The target is an Enterococcus protein carrying the HNH endonuclease signature motif, a motif found in many DNA-cutting enzymes. The chosen site poses a mixed chemical problem: acidic and basic side chains lie close together, with greasy and aromatic patches between them. A binder must pair each charge with a suitable partner while still covering the nonpolar surface.

The binder is a nanobody, a single antibody domain that makes contact mainly through three loops, CDR1 to CDR3. All structures and binding changes here are computed, the latter from how well a structure prediction model rates each interface; nothing has been measured in the lab. Numbering runs sequentially along each chain shown.

Target sequence: MDRRGGWNRGKKTGPRKTENRNSLPIGSETVFRGVIHIKTKRGKWEPKHRWLWEQECGPIPDKHIVVFRDGDKNNVVIENLMLVTRHELAILNKKKMLDVPNQYRETAILTGKIMAKSLERGKEIGL

Starting nanobody: QVQLQESGGGLVQAGGSLRLSCAASGSISSFPRNDWDRQAPGKQRELVATIIYSGDTNYADSVKGRFTISRDNAKNTVYLQMNSLKPEDTAVYYCNASSPRNPYSVERYWGQGTQVTVSS

In the starting model, CDR3 covers target Trp53, Cys57 and Ile78 with binder Val106, and binder Pro103 pairs backbone to backbone with target Leu83. Binder Asp35 and Asp37 form salt bridges with target Arg9, while binder Arg108 bridges target Glu56.

## Candidate 1: positions 50, 58 and 106

The replacements are threonine 50 to arginine and asparagine 58 to aspartate, both in CDR2, and valine 106 to proline in CDR3. Together they make the modelled interaction stronger, and this candidate becomes the template.

Thr50 packs against target Trp7; Arg50 instead hydrogen-bonds to target Gln55, though it sits near the like-charged Lys41. Asn58 touches target Arg4 and Trp7, whereas Asp58 only grazes Lys41. Pro106 keeps Val106's contacts with Cys57 and Ile78 but loses Trp53. The pose shifts, and the salt bridges to Arg9 disappear. The contacts do not single out a cause for the gain.

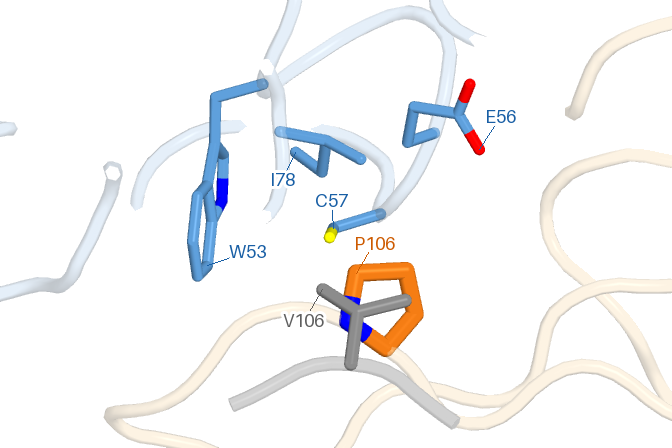
Valine 106 to proline, with the old side chain in gray, the new one in orange and target residues Trp53, Glu56, Cys57 and Ile78 in blue. These views use one predicted model apiece and draw its polar contacts as dashes; the text follows the consensus of the predictions, so the two can differ.

## Candidate 2: positions 52, 53 and 100

Here the replacements are isoleucine 52 to alanine and tyrosine 53 to phenylalanine in CDR2, with proline 100 to isoleucine in CDR3. Computed binding drops sharply, so the template stays.

Ile52 packs on target Gln55, while the smaller Ala52 reaches Glu56 instead. Phe53 keeps Tyr53's contacts with target Gly58 and Pro59 but leaves Glu54. Ile100, like Pro100, makes only marginal contact. As the pose moves, binder Pro103 loses its backbone pairing with target Leu83, which may account for part of the drop.

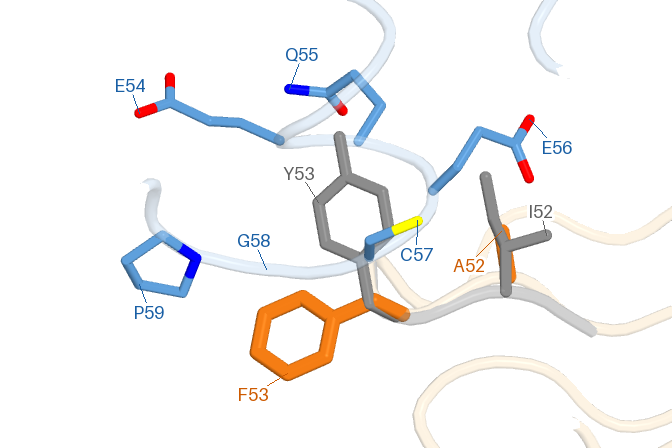
Tyrosine 53 to phenylalanine and isoleucine 52 to alanine, with the earlier binder laid onto the new pose, near target residues Glu54 to Pro59.

## Candidate 3: position 52

Isoleucine 52 to leucine is the only replacement. Predicted affinity is lower, and the template is kept.

Both side chains pack on target Gln55, so the local contact hardly explains the result. Elsewhere, binder Arg50 loses its hydrogen bond to Gln55 and the Thr57 backbone loses its bond to target Lys41. Leucine is as greasy as isoleucine but differently branched, so shape probably matters here.

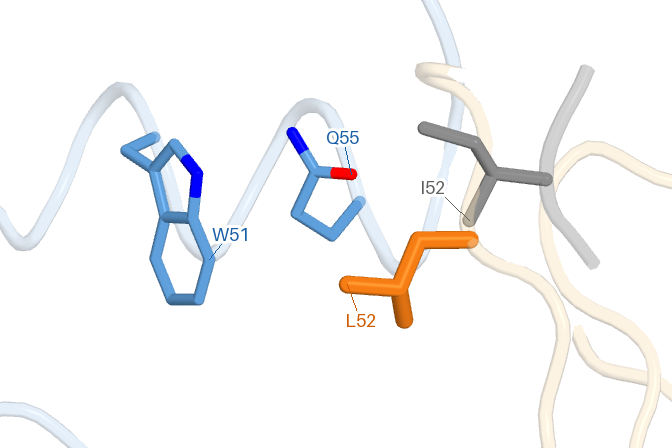
Isoleucine 52 to leucine, shown with target residues Trp51 and Gln55.

## Candidate 4: positions 32, 57 and 98

This candidate combines proline 32 to methionine in CDR1, threonine 57 to tryptophan in CDR2 and serine 98 to asparagine in CDR3. The predicted effect is strongly negative, and the template is unchanged.

In the template, Pro32 packs on target Glu56 and Cys57, the Thr57 backbone bonds to Lys41, and the Ser98 side chain bonds to the backbone of Glu56. The model cannot place the new complex reliably, so no replacement contacts can be read. Three larger side chains at once may crowd the interface, but no single one can be blamed.

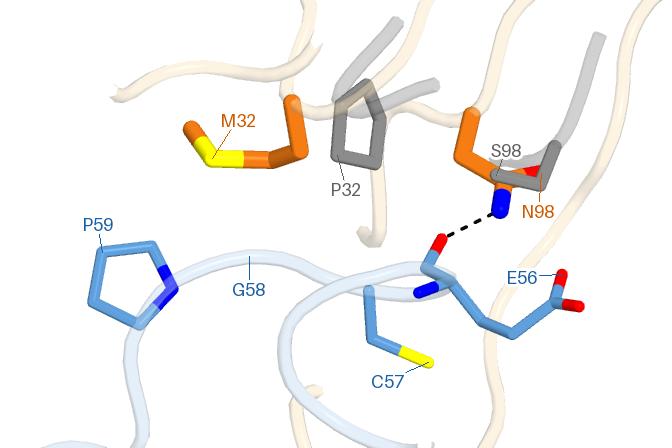
Proline 32 to methionine and serine 98 to asparagine, shown with target residues Glu56, Cys57, Gly58 and Pro59.

## Candidate 5: positions 33, 53 and 98

The set is arginine 33 to threonine in CDR1, tyrosine 53 to methionine in CDR2 and serine 98 to aspartate in CDR3. Computed binding goes down by a wide margin; the template remains.

Arg33 forms a salt bridge with target Glu56, which uncharged threonine cannot make. Asp98 also brings a negative charge towards that same glutamate. Tyr53 covers target Glu54, Gly58 and Pro59 in the template. The charge changes are a likely cause, although the predicted pose is too uncertain to confirm it.

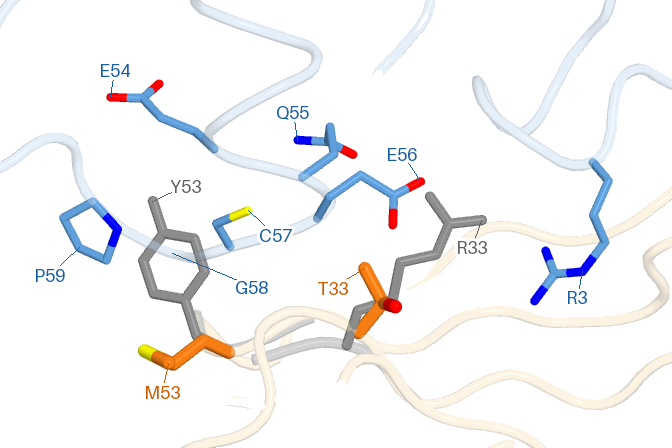
Tyrosine 53 to methionine and arginine 33 to threonine, with the variant laid onto the earlier design's pose, near target residues Arg3, Glu54 to Cys57, Gly58 and Pro59.

## Candidate 6: positions 32, 53 and 105

Now proline 32 becomes alanine in CDR1, tyrosine 53 becomes tryptophan in CDR2, and serine 105 becomes glycine in CDR3. The modelled interaction gets stronger, and the trio moves into the template.

Ala32 still packs on target Cys57 but leaves Glu56. Trp53 keeps Tyr53's packing on Gly58 and Pro59, and its side chain adds a hydrogen bond to the backbone of Glu54. Gly105 gives up Ser105's packing on Ile78 for light contacts nearby. Binder Asp58 now forms a salt bridge with target Lys41. The larger aromatic ring plausibly helps, but the three replacements are not separated.

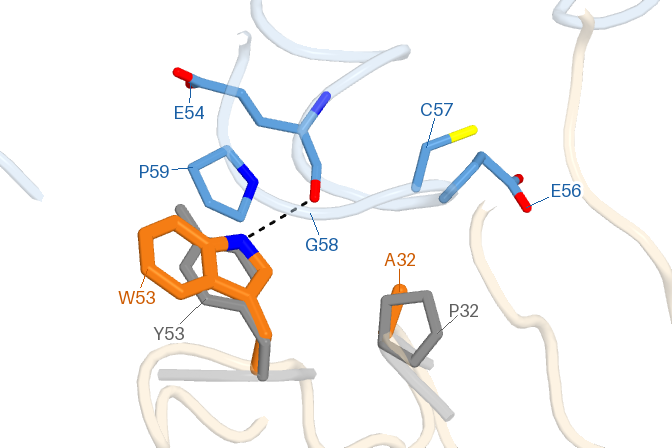
Tyrosine 53 to tryptophan and proline 32 to alanine, shown with target residues Glu54, Glu56, Cys57, Gly58 and Pro59.

## Candidate 7: positions 33, 105 and 108

The replacements are arginine 33 to proline in CDR1, with glycine 105 to asparagine and arginine 108 to lysine in CDR3. Predicted affinity is much lower, leaving the template in place.

Arg33 and Arg108 both bridge target Glu56 in the template. Pro33 merely brushes that residue, and neither Lys108 nor Asn105 holds a steady target contact. The Asp58 bridge to Lys41 goes too. Losing so much charge pairing likely contributes.

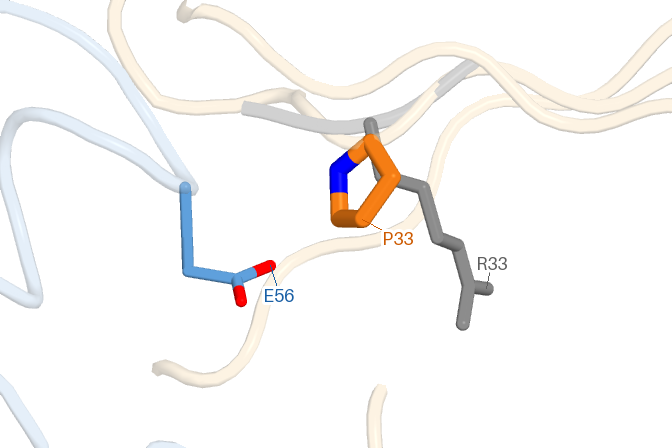
Arginine 33 to proline, with the earlier binder laid onto the new pose, near target residue Glu56.

## Candidate 8: positions 98, 100 and 102

All three replacements lie in CDR3: serine 98 to tryptophan, proline 100 to threonine and asparagine 102 to serine. The predicted effect is heavily negative, and the template stands.

Ser98 bonds to the backbone of target Glu56, Pro100 lightly touches Cys57, and Asn102 packs on Leu83. Tryptophan is far bulkier than serine and may not fit in its place. With no dependable pose for the variant, that remains a guess.

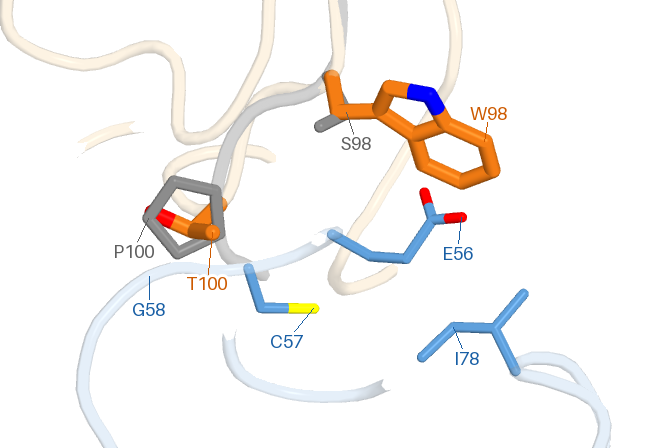
Serine 98 to tryptophan and proline 100 to threonine, with the variant laid onto the earlier design's pose, near target residues Glu56, Cys57, Gly58 and Ile78.

## Candidate 9: positions 52, 98 and 105

This set pairs isoleucine 52 to valine in CDR2 with serine 98 to valine and glycine 105 to phenylalanine in CDR3. Computed binding falls steeply, and the template is not replaced.

Valine 98 cannot make the side-chain hydrogen bond that Ser98 gives to the backbone of target Glu56. Phe105 puts a large ring where glycine only skims target Trp53, Cys57 and Leu81. Either could hurt, but the model settles on no trustworthy pose.

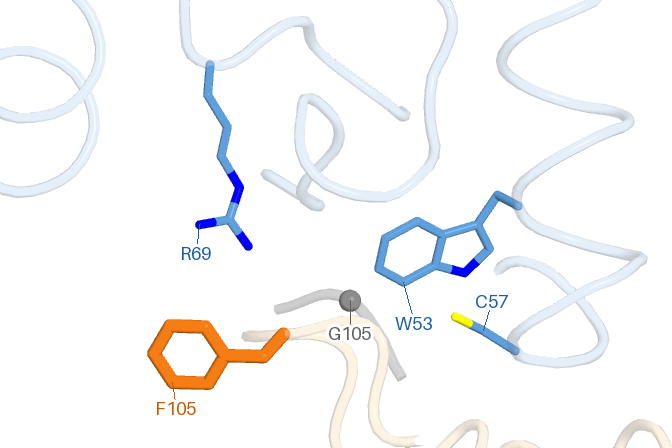
Glycine 105 to phenylalanine, with the variant laid onto the earlier design's pose, near target residues Trp53, Cys57 and Arg69.

## Candidate 10: position 108

Arginine 108 to tyrosine, in CDR3, stands alone. Computed binding goes up, and Tyr108 joins the template.

The arginine's salt bridge with target Glu56 gives way to a hydrogen bond from tyrosine to the same residue. Binder Pro100 now packs on Cys57, and the Tyr104 backbone bonds to target Arg69. Since Arg33 still offers Glu56 a positive partner, a second charge there is probably dispensable.

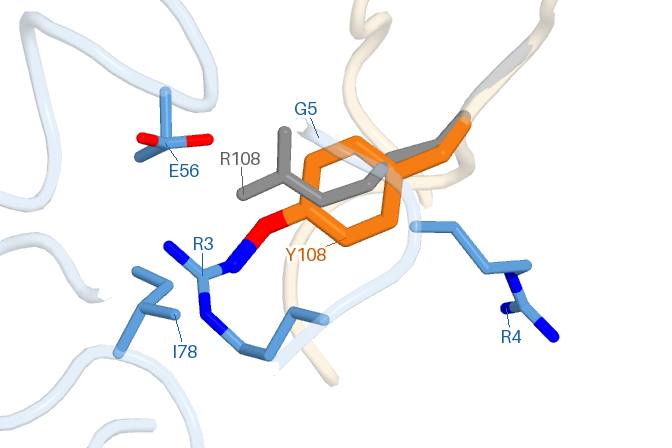
Arginine 108 to tyrosine, with the earlier binder laid onto the new pose, near target residues Arg3, Arg4, Gly5, Glu56 and Ile78.

## Candidate 11: position 56

Aspartate 56 to phenylalanine, in CDR2, is tested by itself. The predicted effect is essentially nil, so the template is retained.

Asp56 only grazes target Lys41, and Phe56 finds no lasting contact. The pose shifts and two neighbouring links to Lys41 vanish, from the Thr57 backbone and Asp58. Why this costs nothing overall is not clear from the contacts.

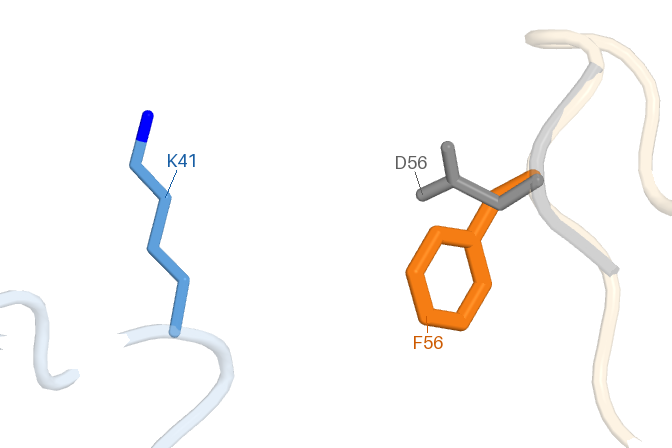
Aspartate 56 to phenylalanine, shown with target residue Lys41.

## Candidate 12: positions 50, 99 and 102

Arginine 50 to threonine in CDR2 is joined by serine 99 to lysine and asparagine 102 to aspartate in CDR3. The modelled interaction gets weaker, and the template holds.

Arg50 packs on target Trp7, Ser99 brushes Glu56, and Asn102 packs on Leu83; none of the new side chains keeps a steady contact. Binder Pro103 slides from Leu83 to Met82. Aspartate's charge suits greasy Leu83 poorly, one possible reason among three changes.

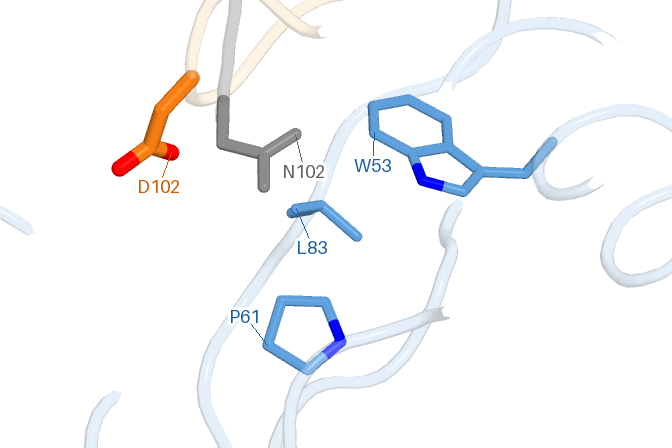
Asparagine 102 to aspartate, shown with target residues Trp53, Pro61 and Leu83.

## Candidate 13: positions 58, 105 and 106

The replacements are aspartate 58 to leucine in CDR2, with glycine 105 to threonine and proline 106 to aspartate in CDR3. Predicted affinity drops markedly, and the template is untouched.

Leucine cannot form Asp58's salt bridge with target Lys41. Asp106 places a charge where Pro106 packs on Glu56, Cys57 and Ile78, a mostly nonpolar spot that also holds a like charge. Both changes look unfavorable, though no firm pose emerges to show their effects.

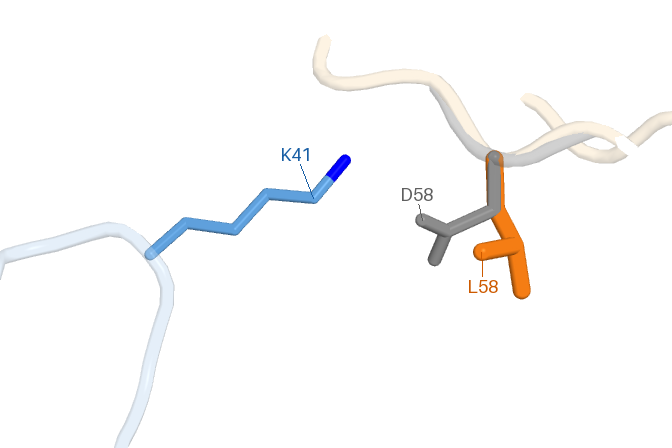
Aspartate 58 to leucine, with the variant laid onto the earlier design's pose, near target residue Lys41.

## Candidate 14: position 50

Arginine 50 to lysine is a single replacement in CDR2. Computed binding is about level, and the template keeps its arginine.

Both side chains pack on target Trp7, and Lys50 adds a hydrogen bond to Gln55. The charge is the same, which fits the flat result; the extra bond brings no visible benefit.

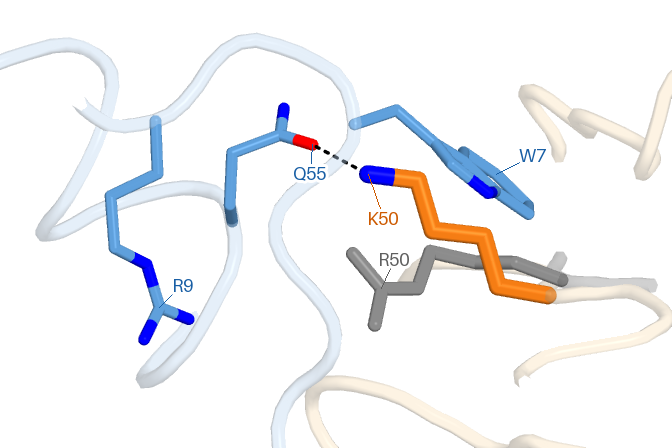
Arginine 50 to lysine, shown with target residues Trp7, Arg9 and Gln55.

## Candidate 15: position 104

Tyrosine 104 to phenylalanine, in CDR3, is also made alone. The modelled interaction is practically unchanged, so tyrosine stays in the template.

The bond to target Arg69 comes from the binder's backbone and survives. Phe104 still packs on Met82 and also reaches Leu110. The tyrosine hydroxyl therefore appears to matter little here.

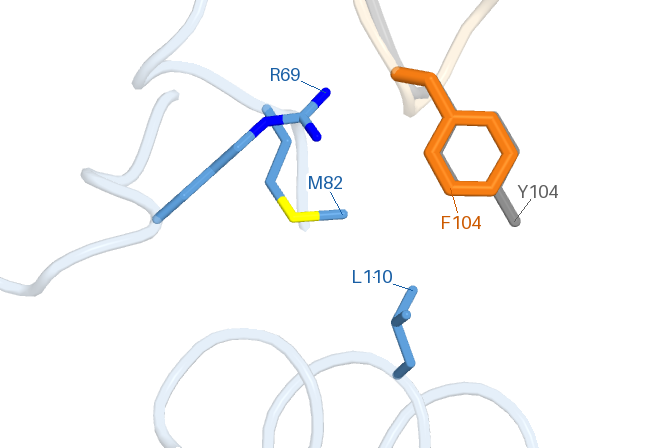
Tyrosine 104 to phenylalanine, shown with target residues Arg69, Met82 and Leu110.

## The design that emerges

The best design is candidate 10, which carries the replacements from candidates 1, 6 and 10. Its predicted binding is far stronger than the starting nanobody's, and its modelled interface is confident.

Final nanobody: QVQLQESGGGLVQAGGSLRLSCAASGSISSFARNDWDRQAPGKQRELVARIIWSGDTDYADSVKGRFTISRDNAKNTVYLQMNSLKPEDTAVYYCNASSPRNPYGPEYYWGQGTQVTVSS

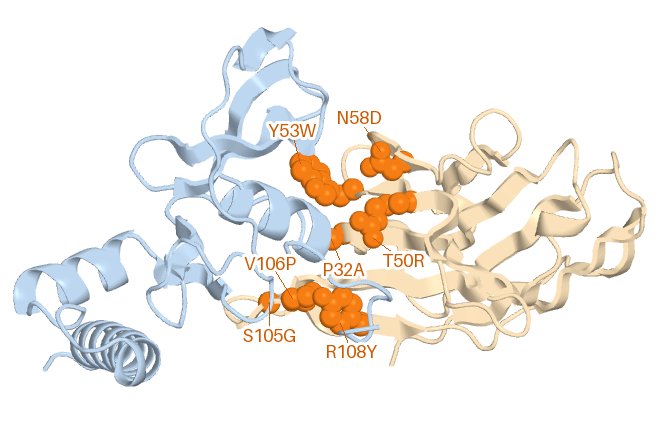
The whole final complex, with the target in pale blue, the binder in pale orange and the side chains that differ from the start as orange spheres.

## What this target wants from a binder

The predictions favor a binder that answers target Glu56 from several sides: a positive charge at Arg33, a small hydroxyl at Ser98 and a tyrosine at 108. Only the tyrosine is isolated by a single replacement. At 98, asparagine, aspartate, tryptophan and valine all accompany large predicted losses, always alongside other changes.

Position 53 appears to want a large aromatic that covers Gly58 and Pro59; tryptophan sits in a better-ranked set, phenylalanine and methionine in poorer ones. Beside it, Ile52 is best left alone, since even leucine lowers predicted affinity. Asp58 suits Lys41, but the evidence is mixed: its salt bridge can vanish without a predicted cost. Position 50 accepts arginine or lysine equally.

In CDR3, prolines 100, 103 and 106 and Asn102 cover the nonpolar surface around Cys57, Ile78 and Leu83. An aromatic ring at 104 is enough, with or without its hydroxyl. Glycine is the safest reading at 105, where asparagine, phenylalanine and threonine all appear in much weaker sets. What to avoid, as far as grouped replacements can show, is negative charge near Glu56 or Leu83, bulk at 98 or 105, and the loss of Arg33.